Student: The target is a DUF192 domain-containing protein from Verrucomicrobiota, possibly just one domain of it. Its sequence is: MNKLLRHIILFLAVLLSACDDKTRNKNDGPKTRFSIQVGDKTVQARITCTEKERQRGLMHVKSMPENEGMLFLARKPEKHGFWMKNTLIPLDIGYFCSDGLLREVHPMYPRNLDSVHSLRDDIRYALEMNQGWFQQNGIIPGARLGLDSVADAIRRRGYSPNLWID

The starting binder is a nanobody, numbered sequentially along its chain like the target: DVQLVESGGGLVQPGGSLRLSCAASGDTSNIFGTGWYRQAPGKQRELVATIWDDGDTYYADSVKGRFTISRDNAKNTVYLQMNSLRPEDTAVYYCNALKLGPELETVEYWGQGTLVTVSS

Predicted starting complex, target first:
């Protein structure tokens, strides 16, 4: 087989693999809650895959079930700040590094315009939960975000985990 | 920039209906949420209803079942249909839009407000 025909076959194989990825659950979207491992606990979290979803966050949410939250994904490790503009319920934010380890937990108060910044500059993931959730569940720095569960959620949203997971 | 113009306010008897309009002009691309707030005399401004770019909606408990938010994308207009109006609905109603800015930040726009008075 010549080099040109080999490249055509490889190109077709890549296309067929991309088509197979399109068979995942089409009902999954920005509102879907995914089972995400956090230490020895499992939360039901929405994940933010677009900048509009990230900016919307939990704005105008009136209440959230005790075990539900939102996981924010960064494409690279960086310093993060989150604010509570238009957020009506008290939250805690947990900041995780690329290895999935929880490094920081901070309280966040409704409508506070001061950003709650990470102390570290290598944060890759942020999890917002109802205020008190981390303490009540014994989830402290050193707890591990289940990156396999995050990868599954990203695939179900129709994206490649490689965008957010090394 | 975005400009928001509210209309449709007025005086109505209890049990009546009004439809508010919020017409957006300017660069309306990347608006991801539009909502209505209200402020009664001596009260803080409160969120009434929101419609998101995906069609998802929110209603305050005080108006749920009586008010309906909707959007006409062709006219760049968001509506608030207010039914079964009560005296406690008396307020200045403000349109608010949330837009994704060029640095991927949230930019907020407000209209000037329209007065709704519900009085017997």
């Amino acid at each position: 087989m010549n080099k040109l025909l080999r490249h055509i076959i490889l190109f077709l194989a890549v296309l067929l693999s991309a088509c197979d990825d399109k068979t995942r659950n089409k009902n999954d979207g920005p509102k879907t809650r995914f089972s995400i491992q956090v230490g020895d606990k499992t939360v039901q979290a929405r994940i933010t895959c677009t900048e509009k979803e990230r900016q919307r966050g939990l704005m105008h949410v009136k209440s959230m079930p005790e075990n539900e939250g939102m996981l924010f994904l960064a494409r690279k490790p960086e310093k993060h700040g989150f604010w509570m503009k238009n957020t009506l319920i008290p939250l805690d934010i947990g900041y995780f590094c690329s290895d999935g380890l929880l490094r920081e937990v901070h309280p966040m108060y409704p409508r506070n315009l001061d950003s709650v910044h990470s102390l570290r500059d290598d944060i890759r993931y942020a999890l917002e939960m109802n205020q008190g959730w981390f303490q009540q569940n014994g989830i402290i720095p050193g707890a591990r975000l289940g990156l396999d569960s995050v990868a599954d959620a990203i695939r179900r949203r129709g994206y490649s985990p490689n965008l957010w997971i090394d | 920039d975005v400009q928001l113009v509210e209309s449709g306010g007025g005086l109505v008897q209890p049990g009546g209906s009004l439809r508010l309009s919020c017409a957006a002009s300017g660069d309306t691309s990347n608006i991801f949420g539009t909502g209505w707030y209200r402020q009664a005399p001596g009260k803080q401004r409160e969120l009434v209803a929101t419609i998101w770019d995906d069609g998802d909606t929110y209603y305050a408990d005080s108006v749920k079942g009586r008010f309906t938010i909707s959007r006409d994308n062709a006219k760049n207009t968001v509506y608030l249909q207010m039914n079964s109006l009560r005296p406690e609905d008396t307020a200045v109603y403000y349109c608010n839009a949330l837009k994704l800015g060029p640095e991927l930040e949230t930019v907020e726009y407000w209209g000037q407000g329209t007065l709704v008075t519900v009085s017997s």

Where does it sit?

Tutor: On a largely basic patch, including the target's helical E51, K52, Q55 and R56 and its loop residues K31, M59, H60, K62 and K85. All structures and binding changes here come from computational prediction, not laboratory measurement.

Student: Will the target be bound less tightly after D53Y/D54Q?

Tutor: Yes, far less tightly, by prediction. In the starting design, these CDR2 aspartates form salt bridges, D53 with the target's K52 and D54 with its R56. The variant has no reliable placement on the target. Losing both charges is a plausible cause, though their shares cannot be separated.

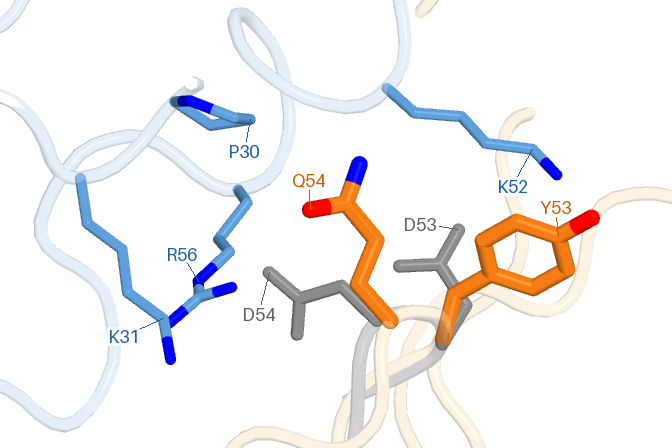
D53Y/D54Q overlaid on the earlier pose near target K31, K52 and R56, with old side chains gray, new ones orange and target residues blue. Here and below, any dashes link polar atoms that lie close in one sampled model; a bond that most other predictions lack is treated as absent in the text.

Student: Is it correct to say that W52D/T106W outperforms the running best?

Tutor: Incorrect; it is predicted to underperform badly. The binder's W52, in CDR2, lies against the target's R56, M59 and H60, while T106, in CDR3, hydrogen-bonds to target Q55. No trustworthy pose emerges. Aspartate cannot replace a broad ring, and tryptophan may crowd position 106; either could be responsible.

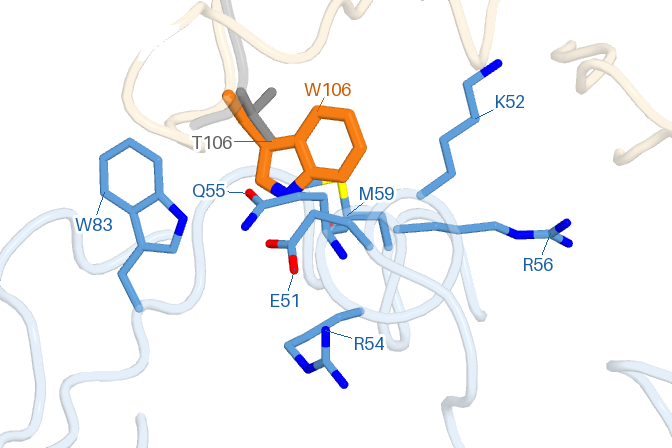
T106W superimposed on the earlier pose, near target Q55, M59 and W83.

Student: So if I introduce L100V/L104D, does binding go down?

Tutor: No, predicted binding goes up, and this becomes the running best. Both CDR3 leucines rest against the target's E51. V100 keeps that contact and adds target K52 and Q55, so the compact side chain may nestle better against the helix. D104 keeps the E51 contact and a backbone hydrogen bond to Q55, but brings like charges together. Neither mutation can be credited alone.

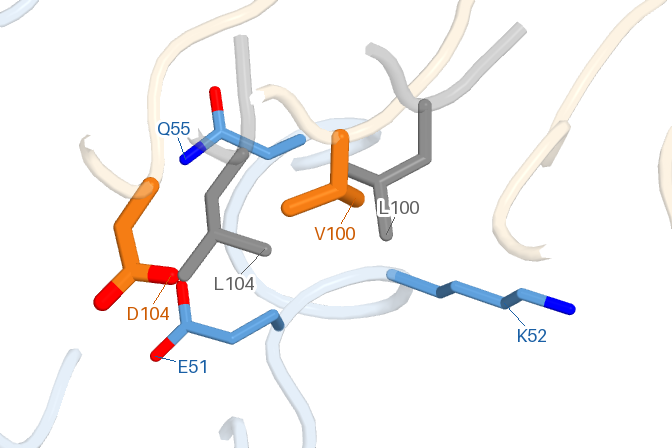
L100V/L104D beside target E51, K52 and Q55.

Student: Might F32I/D56E be expected to bind more poorly?

Tutor: Yes, much poorer binding is expected. The binder's F32, in CDR1, covers the target's K52, Q55 and R56, and D56, in CDR2, pairs with target K31 and R56. The variant's pose is too uncertain to interpret. Hydrophobicity and charge are preserved, so ring shape or acid length may matter.

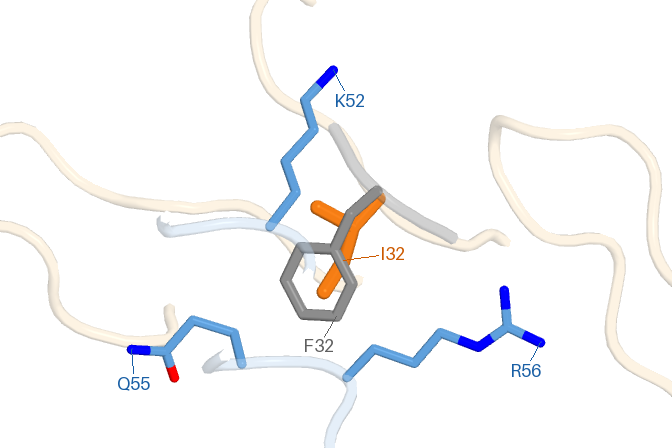
F32I beside target K52, Q55 and R56.

Student: Will the target be held less tightly after T50Q/Y58R?

Tutor: Yes, the prediction is far weaker, with no dependable pose. Both original CDR2 residues touch the target's H60, and Y58 also meets its K62. Glutamine may be too long here, or arginine may be repelled by that lysine.

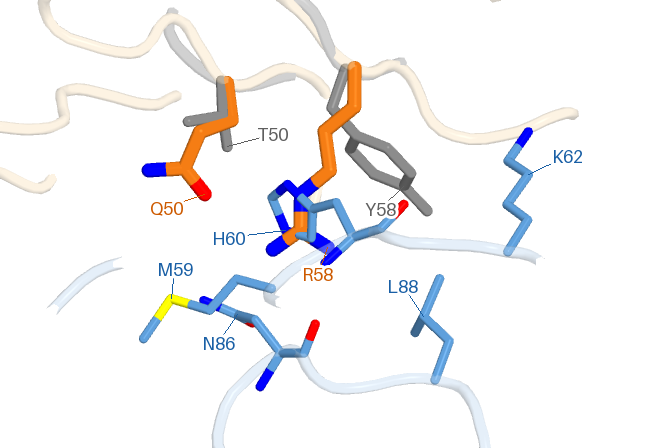
T50Q/Y58R overlaid on the earlier pose, near target M59, H60 and K62.

Student: Is it fair to say T106N outperforms the running best?

Tutor: No; predicted performance is on par, and threonine stays. In the running best, T106 hydrogen-bonds to the target's Q55 and leans on its W83. Asparagine retains only the W83 contact, suggesting that this hydrogen bond is dispensable.

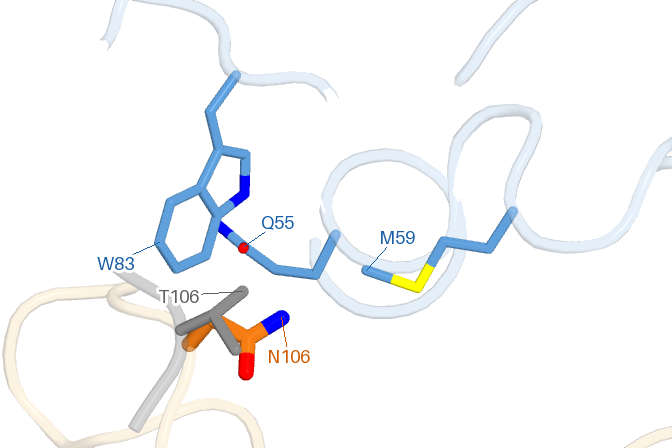
T106N near target Q55, M59 and W83.

Student: If I introduce E108D, does binding drop?

Tutor: No, it rises in the prediction, and D108 is carried forward. This CDR3 acid keeps its salt bridge to the target's K85. It no longer lies along that lysine, but the binder's T106 now does. The shorter acid may let the loop settle closer.

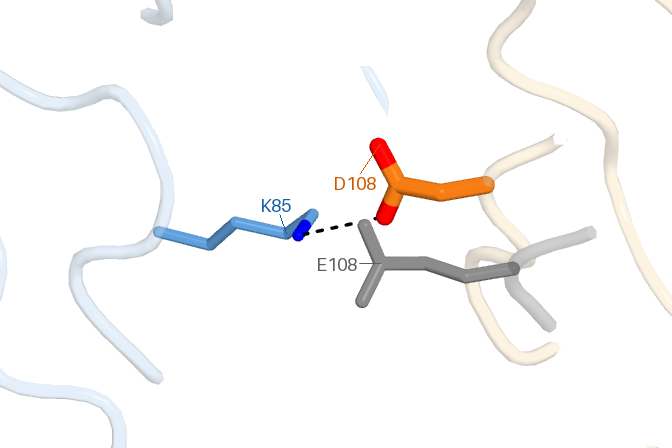
E108D beside target K85.

Student: Might D54E be expected to bind more poorly?

Tutor: Yes, far more poorly, with no convincing pose predicted. The binder's D54 pairs with the target's R56, and glutamate offers the same charge on a side chain one carbon longer. Since this mutation comes alone, it suggests that the position needs aspartate's particular geometry.

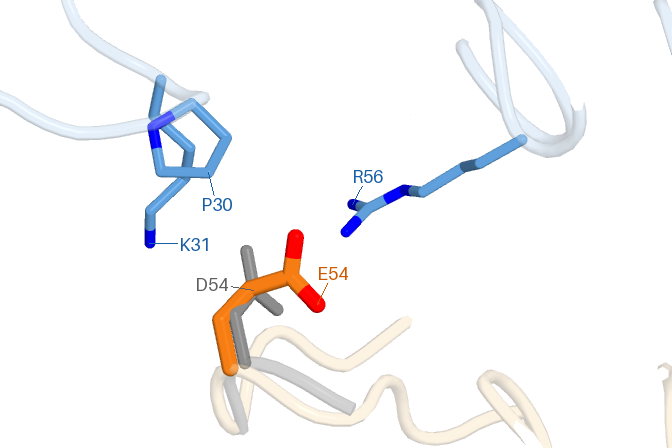
D54E superimposed on the earlier pose, near target P30, K31 and R56.

Student: Will binding be looser after D54E/Y58R?

Tutor: Yes, much looser in the model, which again cannot place the binder reliably. The mutations alter the salt bridge to target R56 and replace the ring against target H60 and K62. D54E is already that damaging alone, so we learn only that arginine does not rescue it.

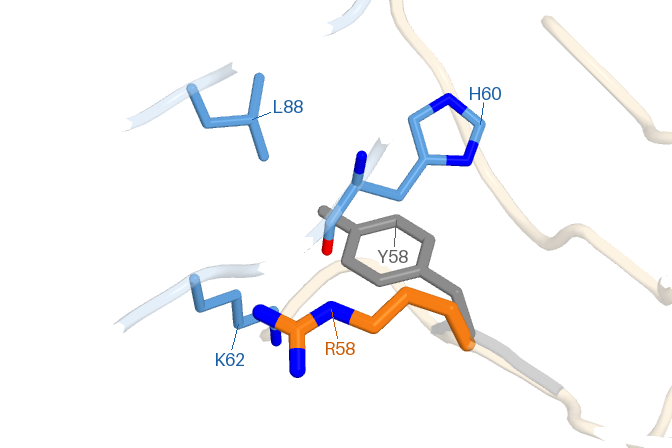
Y58R overlaid on the earlier pose, near target H60, K62 and L88.

Student: Is it correct that Y58F/L98F beats the running best?

Tutor: Incorrect; it is predicted to underperform. F58 keeps tyrosine's contacts with the target's H60 and K62. In CDR3, L98 only grazes target M59, K85 and N86, whereas F98 presses against H60 and N86. The binder's Y37 gains a hydrogen bond to N86, but its T106 leaves K85. The added bulk may shift CDR3, although the missing tyrosine hydroxyl could also matter.

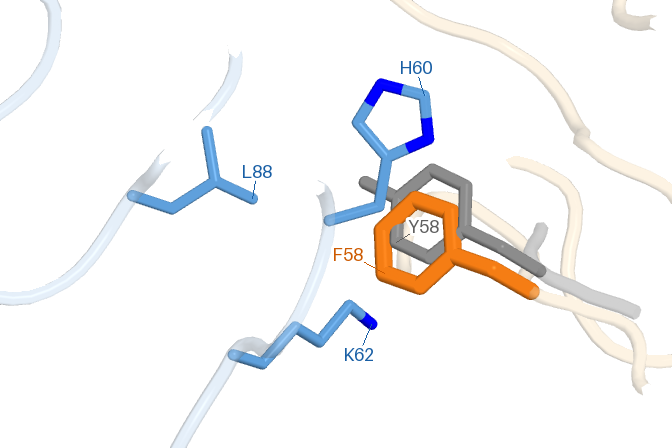
Y58F beside target H60, K62 and L88.

Student: So with N30D/Y58D, does binding go down?

Tutor: No, computed binding goes up, giving a new running best. Position 30, in CDR1, only brushes the target's K52 before and after. D58 still touches target H60 but gives up tyrosine's contact with K62. These contacts do not explain the gain. Extra negative charge near a basic surface may help, though neither aspartate forms a salt bridge.

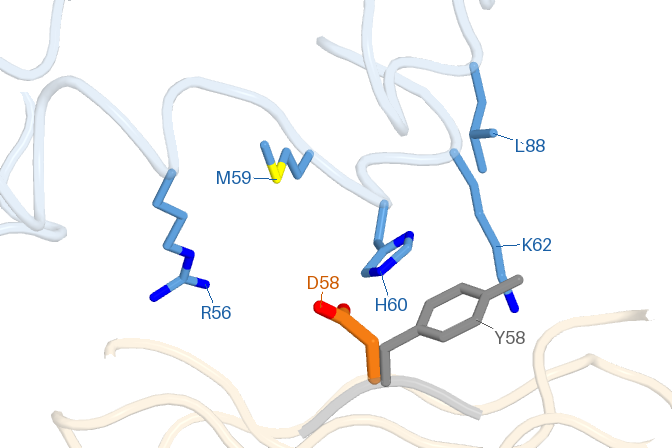
Y58D near target R56, H60 and K62.

Student: Might D53E/Y59R be expected to bind more weakly?

Tutor: Yes, far weaker binding is expected, and the pose is unreliable. By now the binder's D53 only skims the target's K52, while Y59, also in CDR2, hydrogen-bonds to target K62 through its backbone. Those contacts hardly explain such a loss; a disturbed loop or added positive charge might.

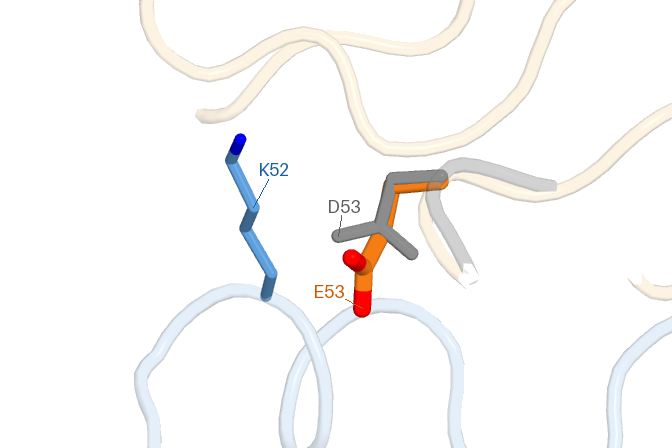
D53E superimposed on the earlier pose, near target K52.

Student: Will the target be bound less tightly after F32M/Y59V?

Tutor: Yes, less tightly, by prediction. M32 still covers the target's K52, Q55 and R56, and V59 keeps the backbone bond to its K62. Elsewhere, the binder's D104 and T106 lose hydrogen bonds to Q55, and its K64 approaches the like-charged K62. New bonds from binder D58 to H60 and G101 to Q55 apparently do not compensate. Either lost ring might cause this rearrangement.

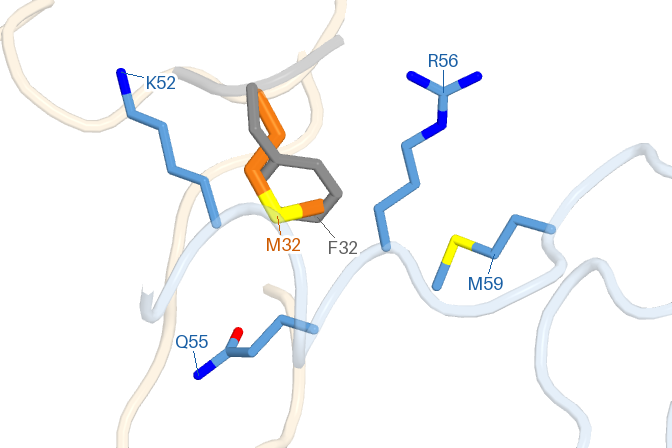
F32M beside target K52, Q55, R56 and M59.

Student: Would it be correct to say E105L outperforms the running best?

Tutor: Incorrect; the predictions are about level, so glutamate stays. E105, in CDR3, has only glancing contact with the target's Q55. Leucine reaches target W83, while the binder's D104 loses its packing against E51. The gain and loss may cancel.

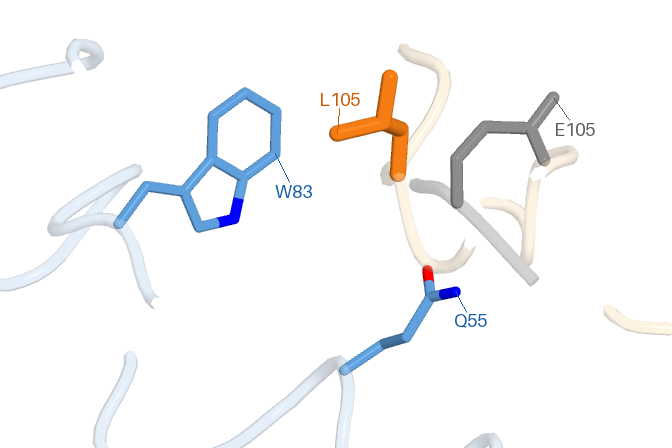
E105L near target Q55 and W83.

Student: If I introduce D104G/D108E, does binding fall?

Tutor: Yes, predicted binding drops sharply. G104 keeps the backbone bond to the target's Q55, but loses the packing against its E51 along with the charge conflict. E108 still pairs with target K85, while the binder's T106 loses that lysine. Restoring glutamate undoes an earlier gain, and glycine may also loosen CDR3.

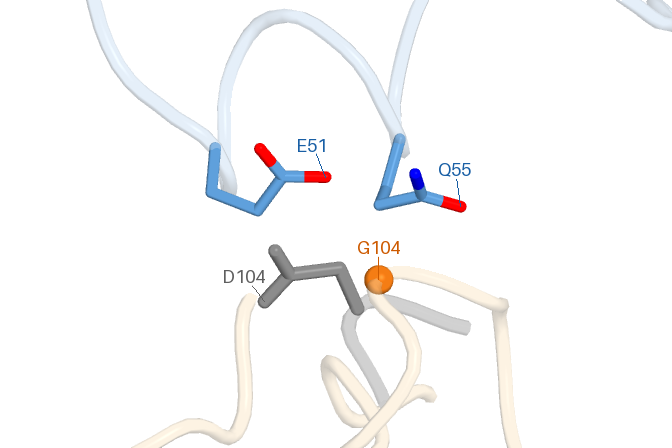
D104G near target E51 and Q55.

Student: Might W52S/D104N be expected to bind more poorly?

Tutor: Yes, much poorer binding is expected. Serine scarcely reaches the target's R56, where tryptophan spans R56, M59 and H60. The binder's L47 loses H60 and its D56 loses R56, although its D53 and D58 gain salt bridges to R56 and K62. N104 keeps aspartate's contacts without the repulsion, so the missing ring is the likelier cause, though it is not isolated.

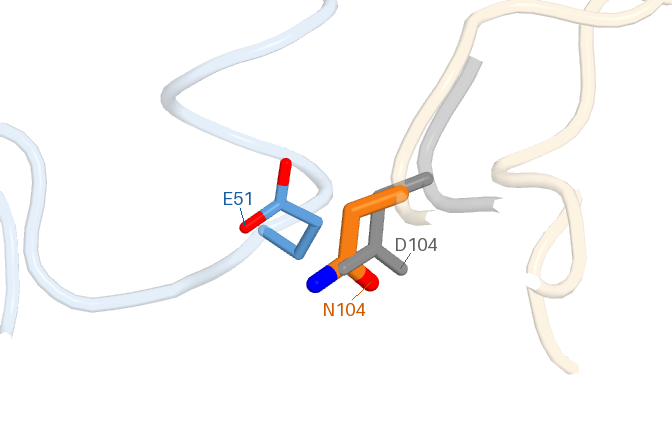
D104N beside target E51.

Student: Will the target be held less tightly after D58N/D104G?

Tutor: Yes, far less tightly in the prediction. N58 still touches the target's H60, and the binder's T50 gains a hydrogen bond there. G104 again keeps its backbone bond to target Q55 but loses E51. Two negative charges disappear, which may weaken attraction to the basic patch; glycine's flexibility could also contribute.

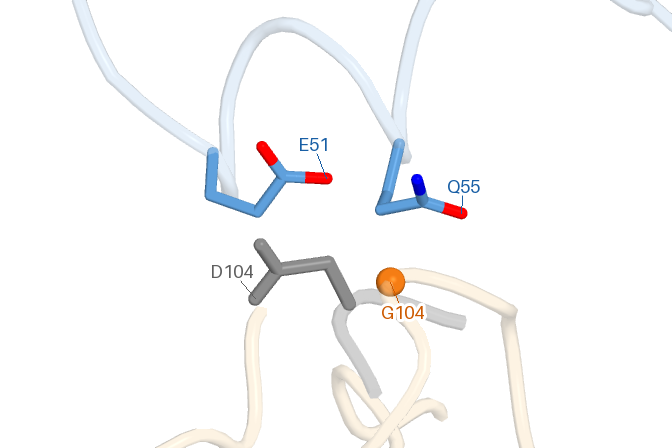
D104G beside target E51 and Q55.

Student: Which design is best overall?

Tutor: The one carrying N30D/Y58D/L100V/L104D/E108D. It has a confident modelled interface and is predicted to bind far better than the start: DVQLVESGGGLVQPGGSLRLSCAASGDTSDIFGTGWYRQAPGKQRELVATIWDDGDTDYADSVKGRFTISRDNAKNTVYLQMNSLRPEDTAVYYCNALKVGPEDETVDYWGQGTLVTVSS

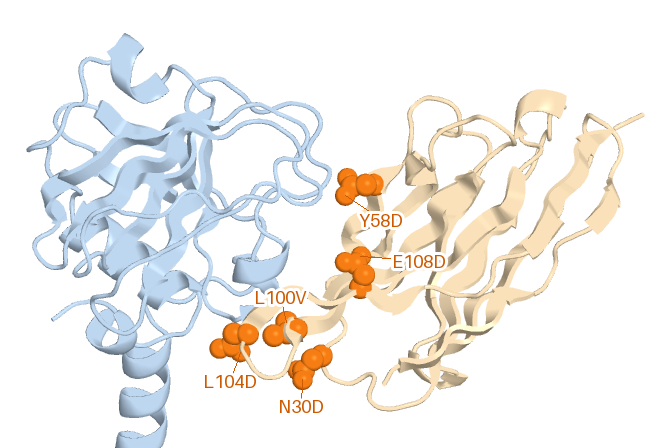
The final complex, with the target pale blue, the binder pale orange and side chains that differ from the start as orange spheres.

Student: What does this target want from a binder?

Tutor: The predictions favor an aromatic centre surrounded by short acids. The binder's F32 and W52 cover the target's surface from K52 to H60, helped by L47 and T50, while compact V100 meets the helix. Binder D54 and D56 pair with target R56, D61 with K62, and D108 with K85. Aspartate's advantage over glutamate is clearest at 54 and 108, where each is tested alone.

Support for the two rings, and for aspartate at 30, 58 and 104, comes from paired mutations and is less certain. Positions 105 and 106 tolerate some change. The predictions argue against lengthening the acids, stripping the rings, placing arginine at 58 or 59, or using glycine at 104.